The starting design is a 73-residue minibinder aimed at a peptidase C-terminal archaeal/bacterial domain-containing protein from unclassified Acidobacteriota.

Target sequence: MLMRRSLSILLLLLAGCGGNTTTAPTTSTDTGSTTTVSAPTTSEVWTSVLPVGGFKFYSFAVAVNGTVNITLTQARGQFVPSTVQLAIGVGQPSGTDCTTTQTVTAAASATPQVTTTLGPGTYCARVADIGNLFAPATFVVQIDHP

Starting binder: DSPYTYERYYDPDRDEYHDYYYSRATGRLRLFIRRFRDRDGNDRRIKYYFNADGDLYAIEYEDDYDYYVYDVR

Computed backbone of the complex, before any changes:
Amino acid sequence: MLMRRSLSILLLLLAGCGGNTTTAPTTSTDTGSTTTVSAPTTSEVWTSVLPVGGFKFYSFAVAVNGTVNITLTQARGQFVPSTVQLAIGVGQPSGTDCTTTQTVTAAASATPQVTTTLGPGTYCARVADIGNLFAPATFVVQIDHP
Amino acid sequence: DSPYTYERYYDPDRDEYHDYYYSRATGRLRLFIRRFRDRDGNDRRIKYYFNADGDLYAIEYEDDYDYYVYDVR
Repeated sequence: MLMRRSLSILLLLLAGCGGNTTTAPTTSTDTGSTTTVSAPTTSEVWTSVLPVGGFKFYSFAVAVNGTVNITLTQARGQFVPSTVQLAIGVGQPSGTDCTTTQTVTAAASATPQVTTTLGPGTYCARVADIGNLFAPATFVVQIDHP
Repeated sequence: DSPYTYERYYDPDRDEYHDYYYSRATGRLRLFIRRFRDRDGNDRRIKYYFNADGDLYAIEYEDDYDYYVYDVR
């Protein structure tokens, strides 16, 4: 096997031509799947209003084991700084709340504040005021999961 | 009723207007705004945000239009 971008090598293991063998790329450029995870990712967008001193959560289902990203993308309000820090977490629903297994304090960003691997099941994202609000904030969370 | 009370004062030494927003429930300062004209003649605002414990947690520098941006989100 050559190593230089001999892109298509080599399916040639089949000496016979029972199938169509030539060259080139096989059915799947198997090399193209080298990164392994072929996760069909679902993106959910959750918009809500965070009350002063309160919390909100949103439940989602993970179909297969894989990476979950929670991204608080916006937090806005008349008396809310663009850099407001809130608690952002992921966990499992428990009645009227979300029992978080991971949480961070962070401002809104285009990159996820919570990244974790979860197996199949039902989970929730949670956003909470940590004492920074004195008026409600509108927020947007993107949840990416398999 | 508003969850805050509001006062404005003029600081003649700095030629600035100062806005104070207090929590109505606790009386604590939650937002302080300095409004002044900078060296280039532009109106500026510096906003100081305090959490429920009284700690400063954010400072925001804004131009003439920032207030409207926050209101219309």

The binder lays its strands against two target loops, one around Phe79 to Val84 and the other from Gly131 to Phe134. Binder residues Tyr4, Tyr21 and Leu31 pack on the target's Phe79 and Phe134, while Tyr49, Tyr57, Ala58 and Glu60 surround its Pro81. The binder's Arg30, Ala52, Tyr57 and Glu60 hydrogen-bond to the loops' backbone.

Every structure and binding outcome here is predicted, not measured. Each round makes swaps in the incumbent, the best design so far.

## Round 1

What is the net effect on binding of L31F/Y57T/R73E?

Prediction: A large net loss, with no reliable pose.

In the incumbent, Leu31 nestles against the target's Phe79 and Phe134, and Tyr57 spans its Pro81, Val84 and Asn132. Phenylalanine may crowd the first site, and threonine is probably too short for the second. Binder Arg73 has no lasting contact to lose.

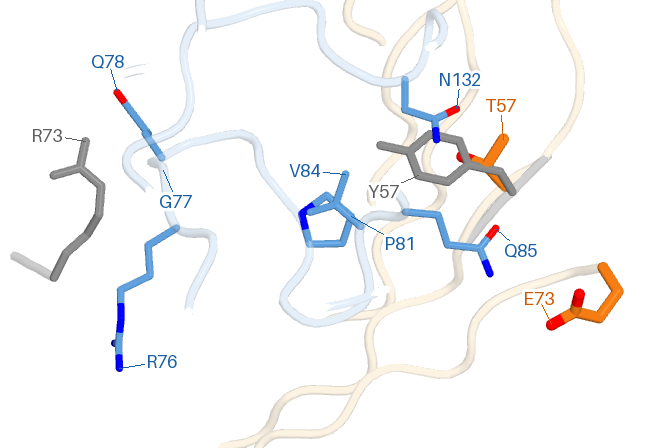
Y57T/R73E overlaid on the earlier pose near target Pro81, Val84, Gln85 and Asn132, with old side chains gray, new ones orange and target residues blue. Only one of the repeated predictions is pictured each time, with dashes for its possible hydrogen bonds; the description keeps to bonds found in a majority of the models.

## Round 2

Is the interaction likely to be reinforced by Y57Q/V69A?

Prediction: No, it is likely to be badly undermined.

The variant finds no convincing placement. Binder Val69 lies outside the interface, so suspicion falls on Tyr57. Glutamine can hydrogen-bond, but offers no aromatic face to the target's Pro81.

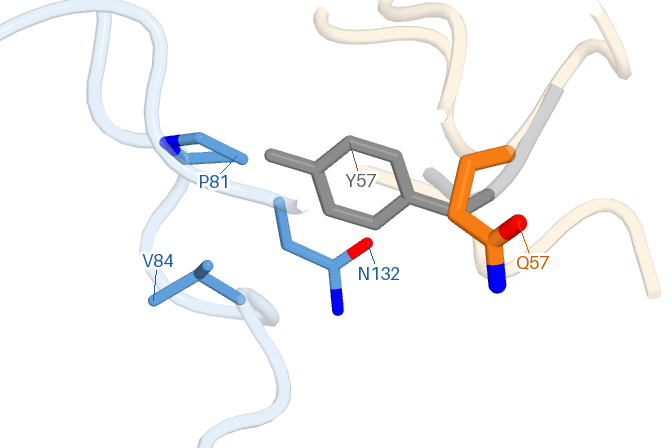
Y57Q beside target Pro81, Val84 and Asn132.

## Round 3

Is there any binding benefit from R30H/A52Y?

Prediction: None. The pair is a serious liability.

Binder Arg30 reaches the backbone of the target's Gly131 and Leu133 and rests on Phe134, while Ala52 sits against Gly131. Histidine may fall short, or tyrosine may be too bulky; with no dependable pose, we cannot tell which.

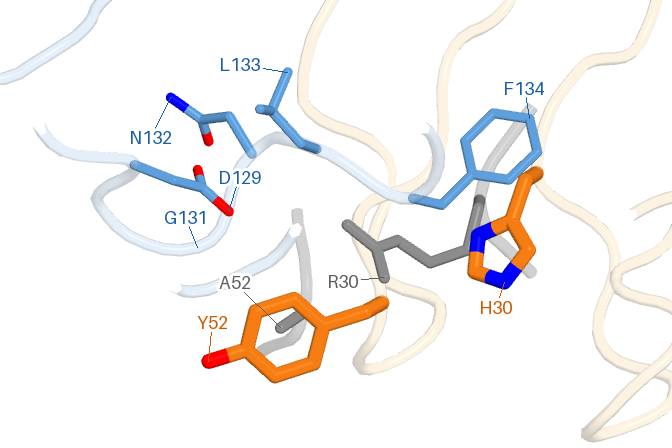
R30H/A52Y near target Gly131, Asn132, Leu133 and Phe134.

## Round 4

How should A52N/R73Q rank against the incumbent?

Prediction: About level, so the incumbent stays.

Binder Asn52 keeps alanine's packing and hydrogen bond with the target's Gly131. That bond joins two backbones, which may explain the tolerance. The pose shifts, binder Arg30 gains a bond to the target's Asn132 backbone, and the new Gln73 grazes target Gln85, all without clear advantage.

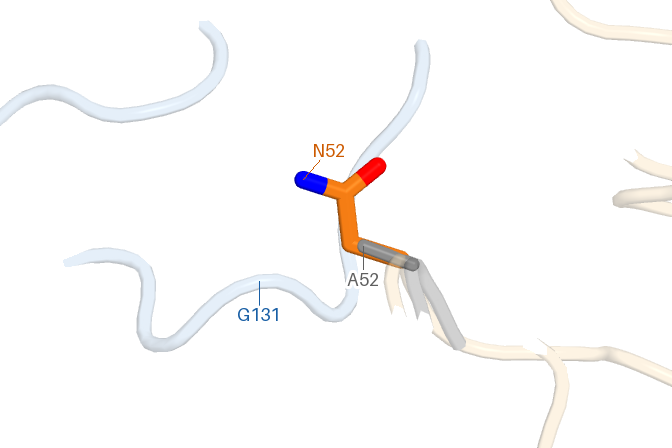
A52N beside target Gly131, with the old binder overlaid on the new pose.

## Round 5

What does P3E/R30K/Y57F do to binding overall?

Prediction: It brings a large net loss.

These swaps look mild, yet no credible pose remains. Lysine keeps Arg30's charge but lacks its broad hydrogen-bonding head, and phenylalanine lacks the hydroxyl with which Tyr57 presumably bonds to the target's Asn132 backbone. Binder Pro3 only brushes target Phe134, though replacing it could loosen the chain.

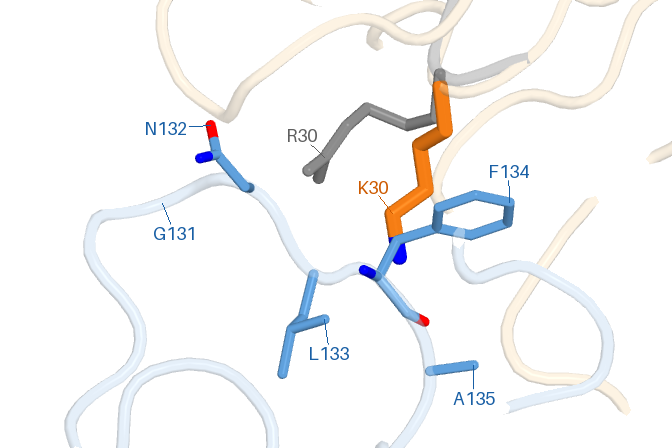
R30K overlaid on the earlier pose, beside target Gly131 to Ala135.

## Round 6

Is P3I/Y57R likely to strengthen the interaction?

Prediction: No, it likely weakens it severely.

Again the binder cannot be placed with confidence. Arginine is long enough to replace Tyr57, but a flexible, charged chain seems a poor partner for the target's Pro81 and Val84. Losing binder Pro3 may also contribute.

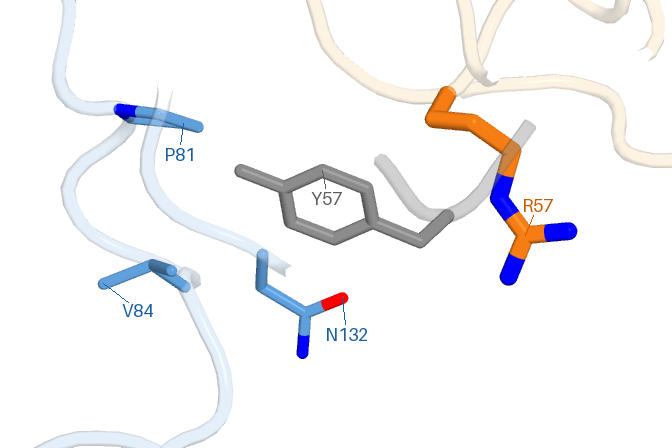
Y57R beside target Pro81, Val84 and Asn132.

## Round 7

Does K47F/D53R/L56E offer any binding benefit?

Prediction: Yes, a clear benefit, and this variant becomes the incumbent.

Binder Lys47 makes no steady contact, whereas Phe47 packs on the target's Phe79. Arg53 merely skims target Ile130, and Glu56, like the leucine before it, stays clear.

As the pose shifts, the binder's Tyr49 also meets Phe79, while Tyr4 and Tyr21 leave it, and Tyr4 gains a hydrogen bond to the target's Phe134 backbone. The new aromatic pairing plausibly helps, but the three swaps are not separated.

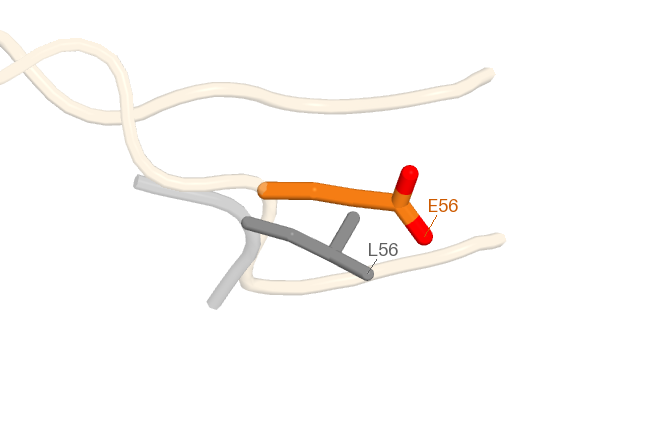
L56E, with no target residue close enough to draw.

## Round 8

Where should L31Q/F47M/N51Q rank beside the new incumbent?

Prediction: Far below it, without a trustworthy pose.

Gln31 puts a polar amide where leucine meets the target's Phe79 and Phe134, and Met47 gives up the ring against Phe79. Gln51 lengthens a side chain already touching target Asn132. Any of these could spoil the fit.

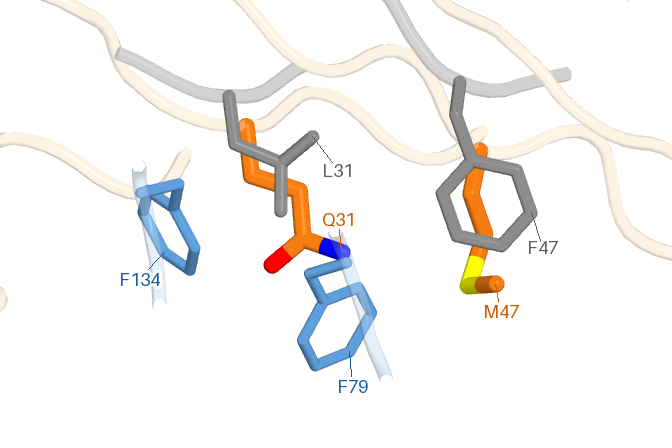
L31Q/F47M overlaid on the earlier pose, near target Phe79 and Phe134.

## Round 9

What is the net effect of I33Y/A58G on binding?

Prediction: A large net loss.

Binder Tyr33 packs on the target's Phe79, which isoleucine hardly reaches. But Gly58 loses alanine's contact with target Pro81, the pose moves, and binder Glu60 loses a hydrogen bond to target Ser82. Even a methyl group may matter here, although the larger Tyr33 could also displace the binder.

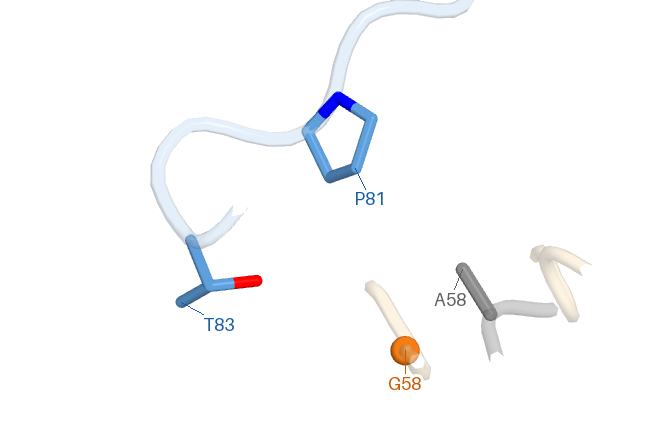
A58G near target Pro81 and Thr83.

## Round 10

Is Y4M/Y21L likely to reinforce the interaction?

Prediction: No, it likely undermines it heavily.

Binder Met4 still touches the target's Phe134 but loses tyrosine's backbone hydrogen bond. Position 21 trades Phe134 for target Phe79. In the shifted pose, binder Tyr49 picks up Phe134 and Phe47 loses Phe79. Hydrophobic character alone apparently cannot replace this pair of tyrosines.

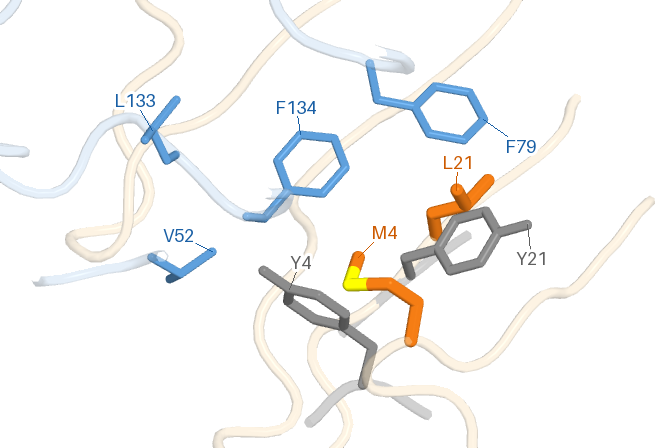
Y4M/Y21L near target Val52, Phe79, Leu133 and Phe134.

## Round 11

Any binding benefit from A52N/V69A?

Prediction: Yes, a clear one, and both swaps join the incumbent.

The pose shifts, yet binder position 52 keeps the same backbone bond and packing with target Gly131, and position 69 remains off the interface. The contacts do not explain the gain. A52N also appears in round 4's tie, with a different partner and background, so it cannot claim the credit alone.

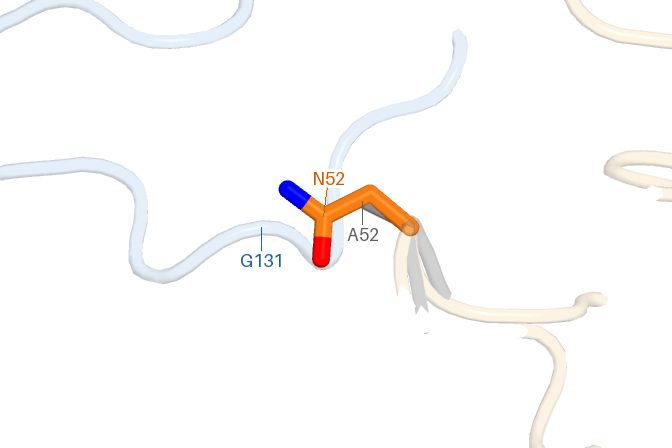
A52N beside target Gly131.

## Round 12

How should R44A/I46R/Y57Q rank against this incumbent?

Prediction: Far below it.

No reliable pose emerges. Binder Arg44 and Ile46 have no steady target contacts, though changing them could disturb their strand. The likelier cause, as in round 2, is losing Tyr57's bridge from the target's Pro81 and Val84 to Asn132.

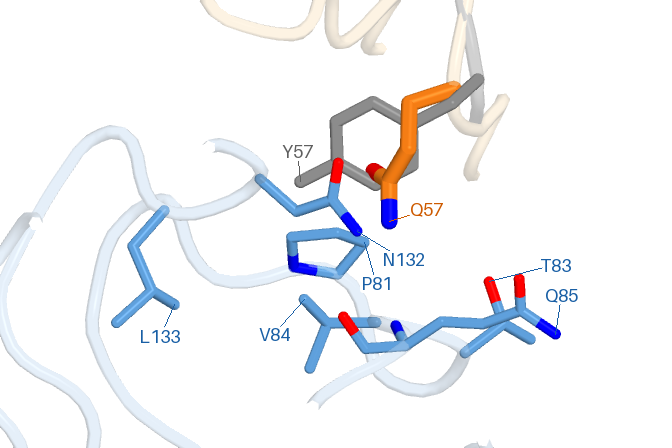
Y57Q near target Pro81, Val84, Asn132 and Leu133.

## Round 13

What net change in binding follows from D1Q/E7Y/D66E?

Prediction: A large loss.

None of these binder positions holds a contact with the target, before or after, so the interface offers no explanation. The swaps remove negative charge and add a ring to the first strand, but any effect on the fold is conjecture.

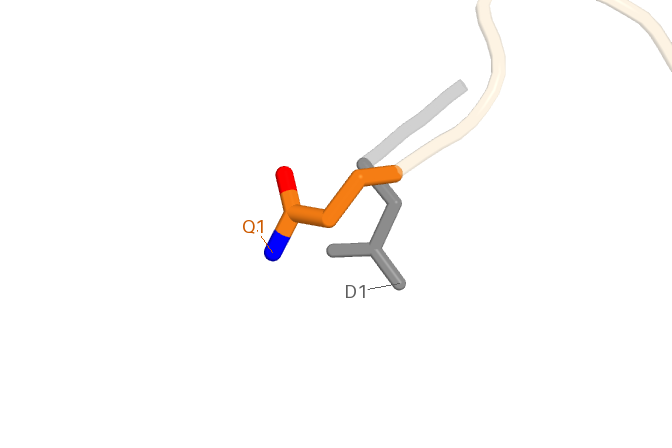
D1Q, with no target residue within drawing range.

## Round 14

Is the interaction likely to be reinforced by Y9R/D66E/D71A?

Prediction: No, it is likely left much as it is, and the incumbent stands.

Old and new side chains alike make no lasting target contact. D66E is tolerated here, which suggests that it does not by itself cause the previous round's loss.

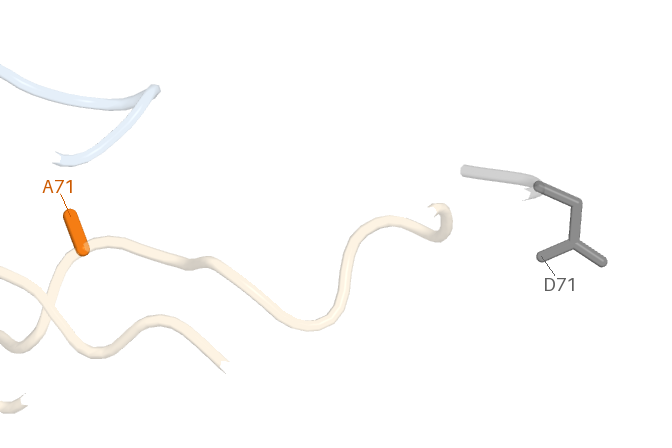
D71A, with the old binder overlaid on the new pose and no target residue near enough to show.

## Round 15

Is there a binding benefit in T5R/D15R/R39D?

Prediction: No real benefit and no real harm, so the swaps are not kept.

The binder gains a charge on its first strand and reverses charges on its second strand and in a loop. None of these positions engages the target in either design, which probably explains the indifference.

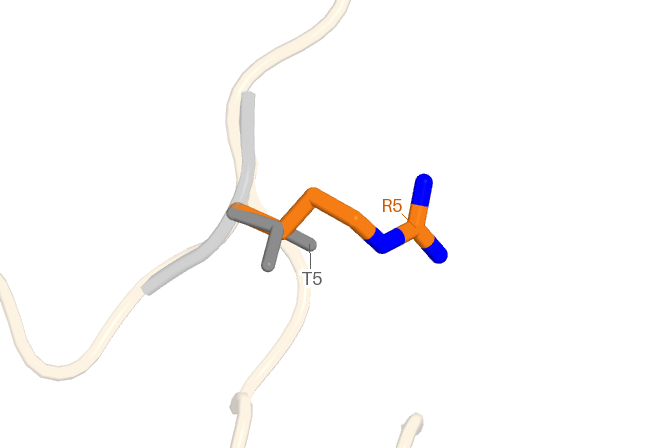
T5R, with the old binder overlaid on the new pose and no target residue close enough to draw.

## Round 16

Where should Y49W/F50H/N51F rank relative to the incumbent?

Prediction: Far below, with no convincing pose.

Binder Tyr49 fits against the target's Phe79 and Pro81, and Asn51 against its Asn132. Larger rings may overfill both sites. Binder Phe50 only grazes Asn132, but a more polar histidine could unsettle the strand.

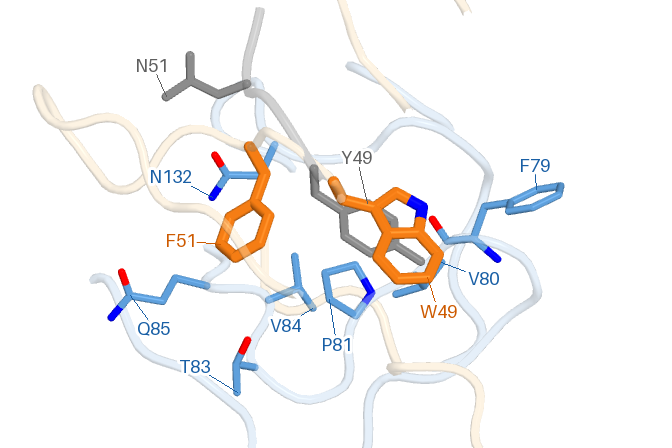
Y49W/N51F overlaid on the earlier pose, near target Phe79, Val80, Pro81 and Asn132.

## Round 17

What is the net effect on binding of Y4F/F47A/R53D?

Prediction: A large net loss.

In a shifted pose, binder Phe4 packs on the target's Phe79 and Phe134 but, lacking a hydroxyl, loses the bond to Phe134's backbone. Ala47 no longer reaches Phe79, and position 53 has no steady contact either way. Both lost interactions date from round 7, which supports their value without separating them.

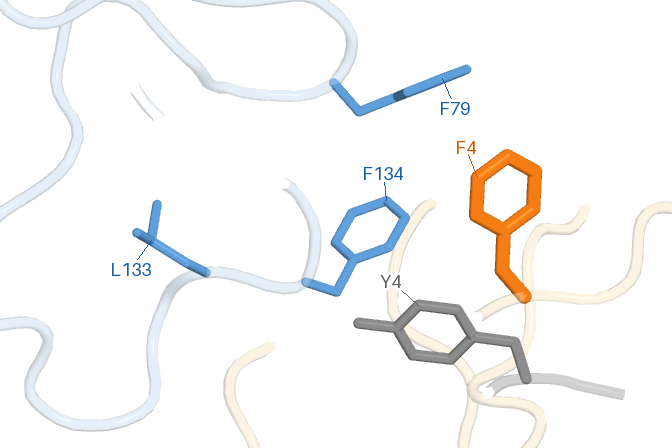
Y4F near target Phe79, Leu133 and Phe134.

## What the target wants

The best design comes from round 11 and carries K47F/A52N/D53R/L56E/V69A. It is predicted to bind far better than the start, with a confidently modelled interface.

Final binder: DSPYTYERYYDPDRDEYHDYYYSRATGRLRLFIRRFRDRDGNDRRIFYYFNNRGDEYAIEYEDDYDYYAYDVR

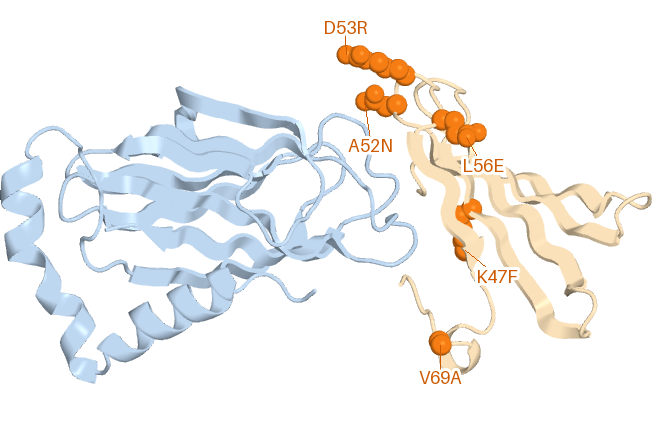
The final complex, with the target pale blue, the binder pale orange and side chains that differ from the start as orange spheres.

The predictions favor covering the target's two phenylalanines with snug, largely aromatic packing: binder Phe47 and Tyr49 on Phe79, Tyr4 and Tyr21 on Phe134, and Leu31 on both. Around target Pro81, they favor Tyr49, a small Ala58 and Tyr57, which reaches both loops.

They also favor hydrogen bonds to the target's loop backbone: Tyr4 to Phe134, Arg30 to Leu133, Tyr57 to Asn132, Glu60 to Ser82, and the main chain of position 52 to Gly131. Modest side chains suit that last corner, with asparagine at binder position 51 and asparagine or alanine at 52.

Since swaps always come in groups, the cautions are inferences. The predictions argue against replacing Tyr57 or Arg30, removing Tyr4's hydroxyl or Phe47's ring, making position 31 polar, and adding bulk at 31, 49 or 51. Positions away from the target often tolerate change, but even there a swap can accompany a large predicted loss.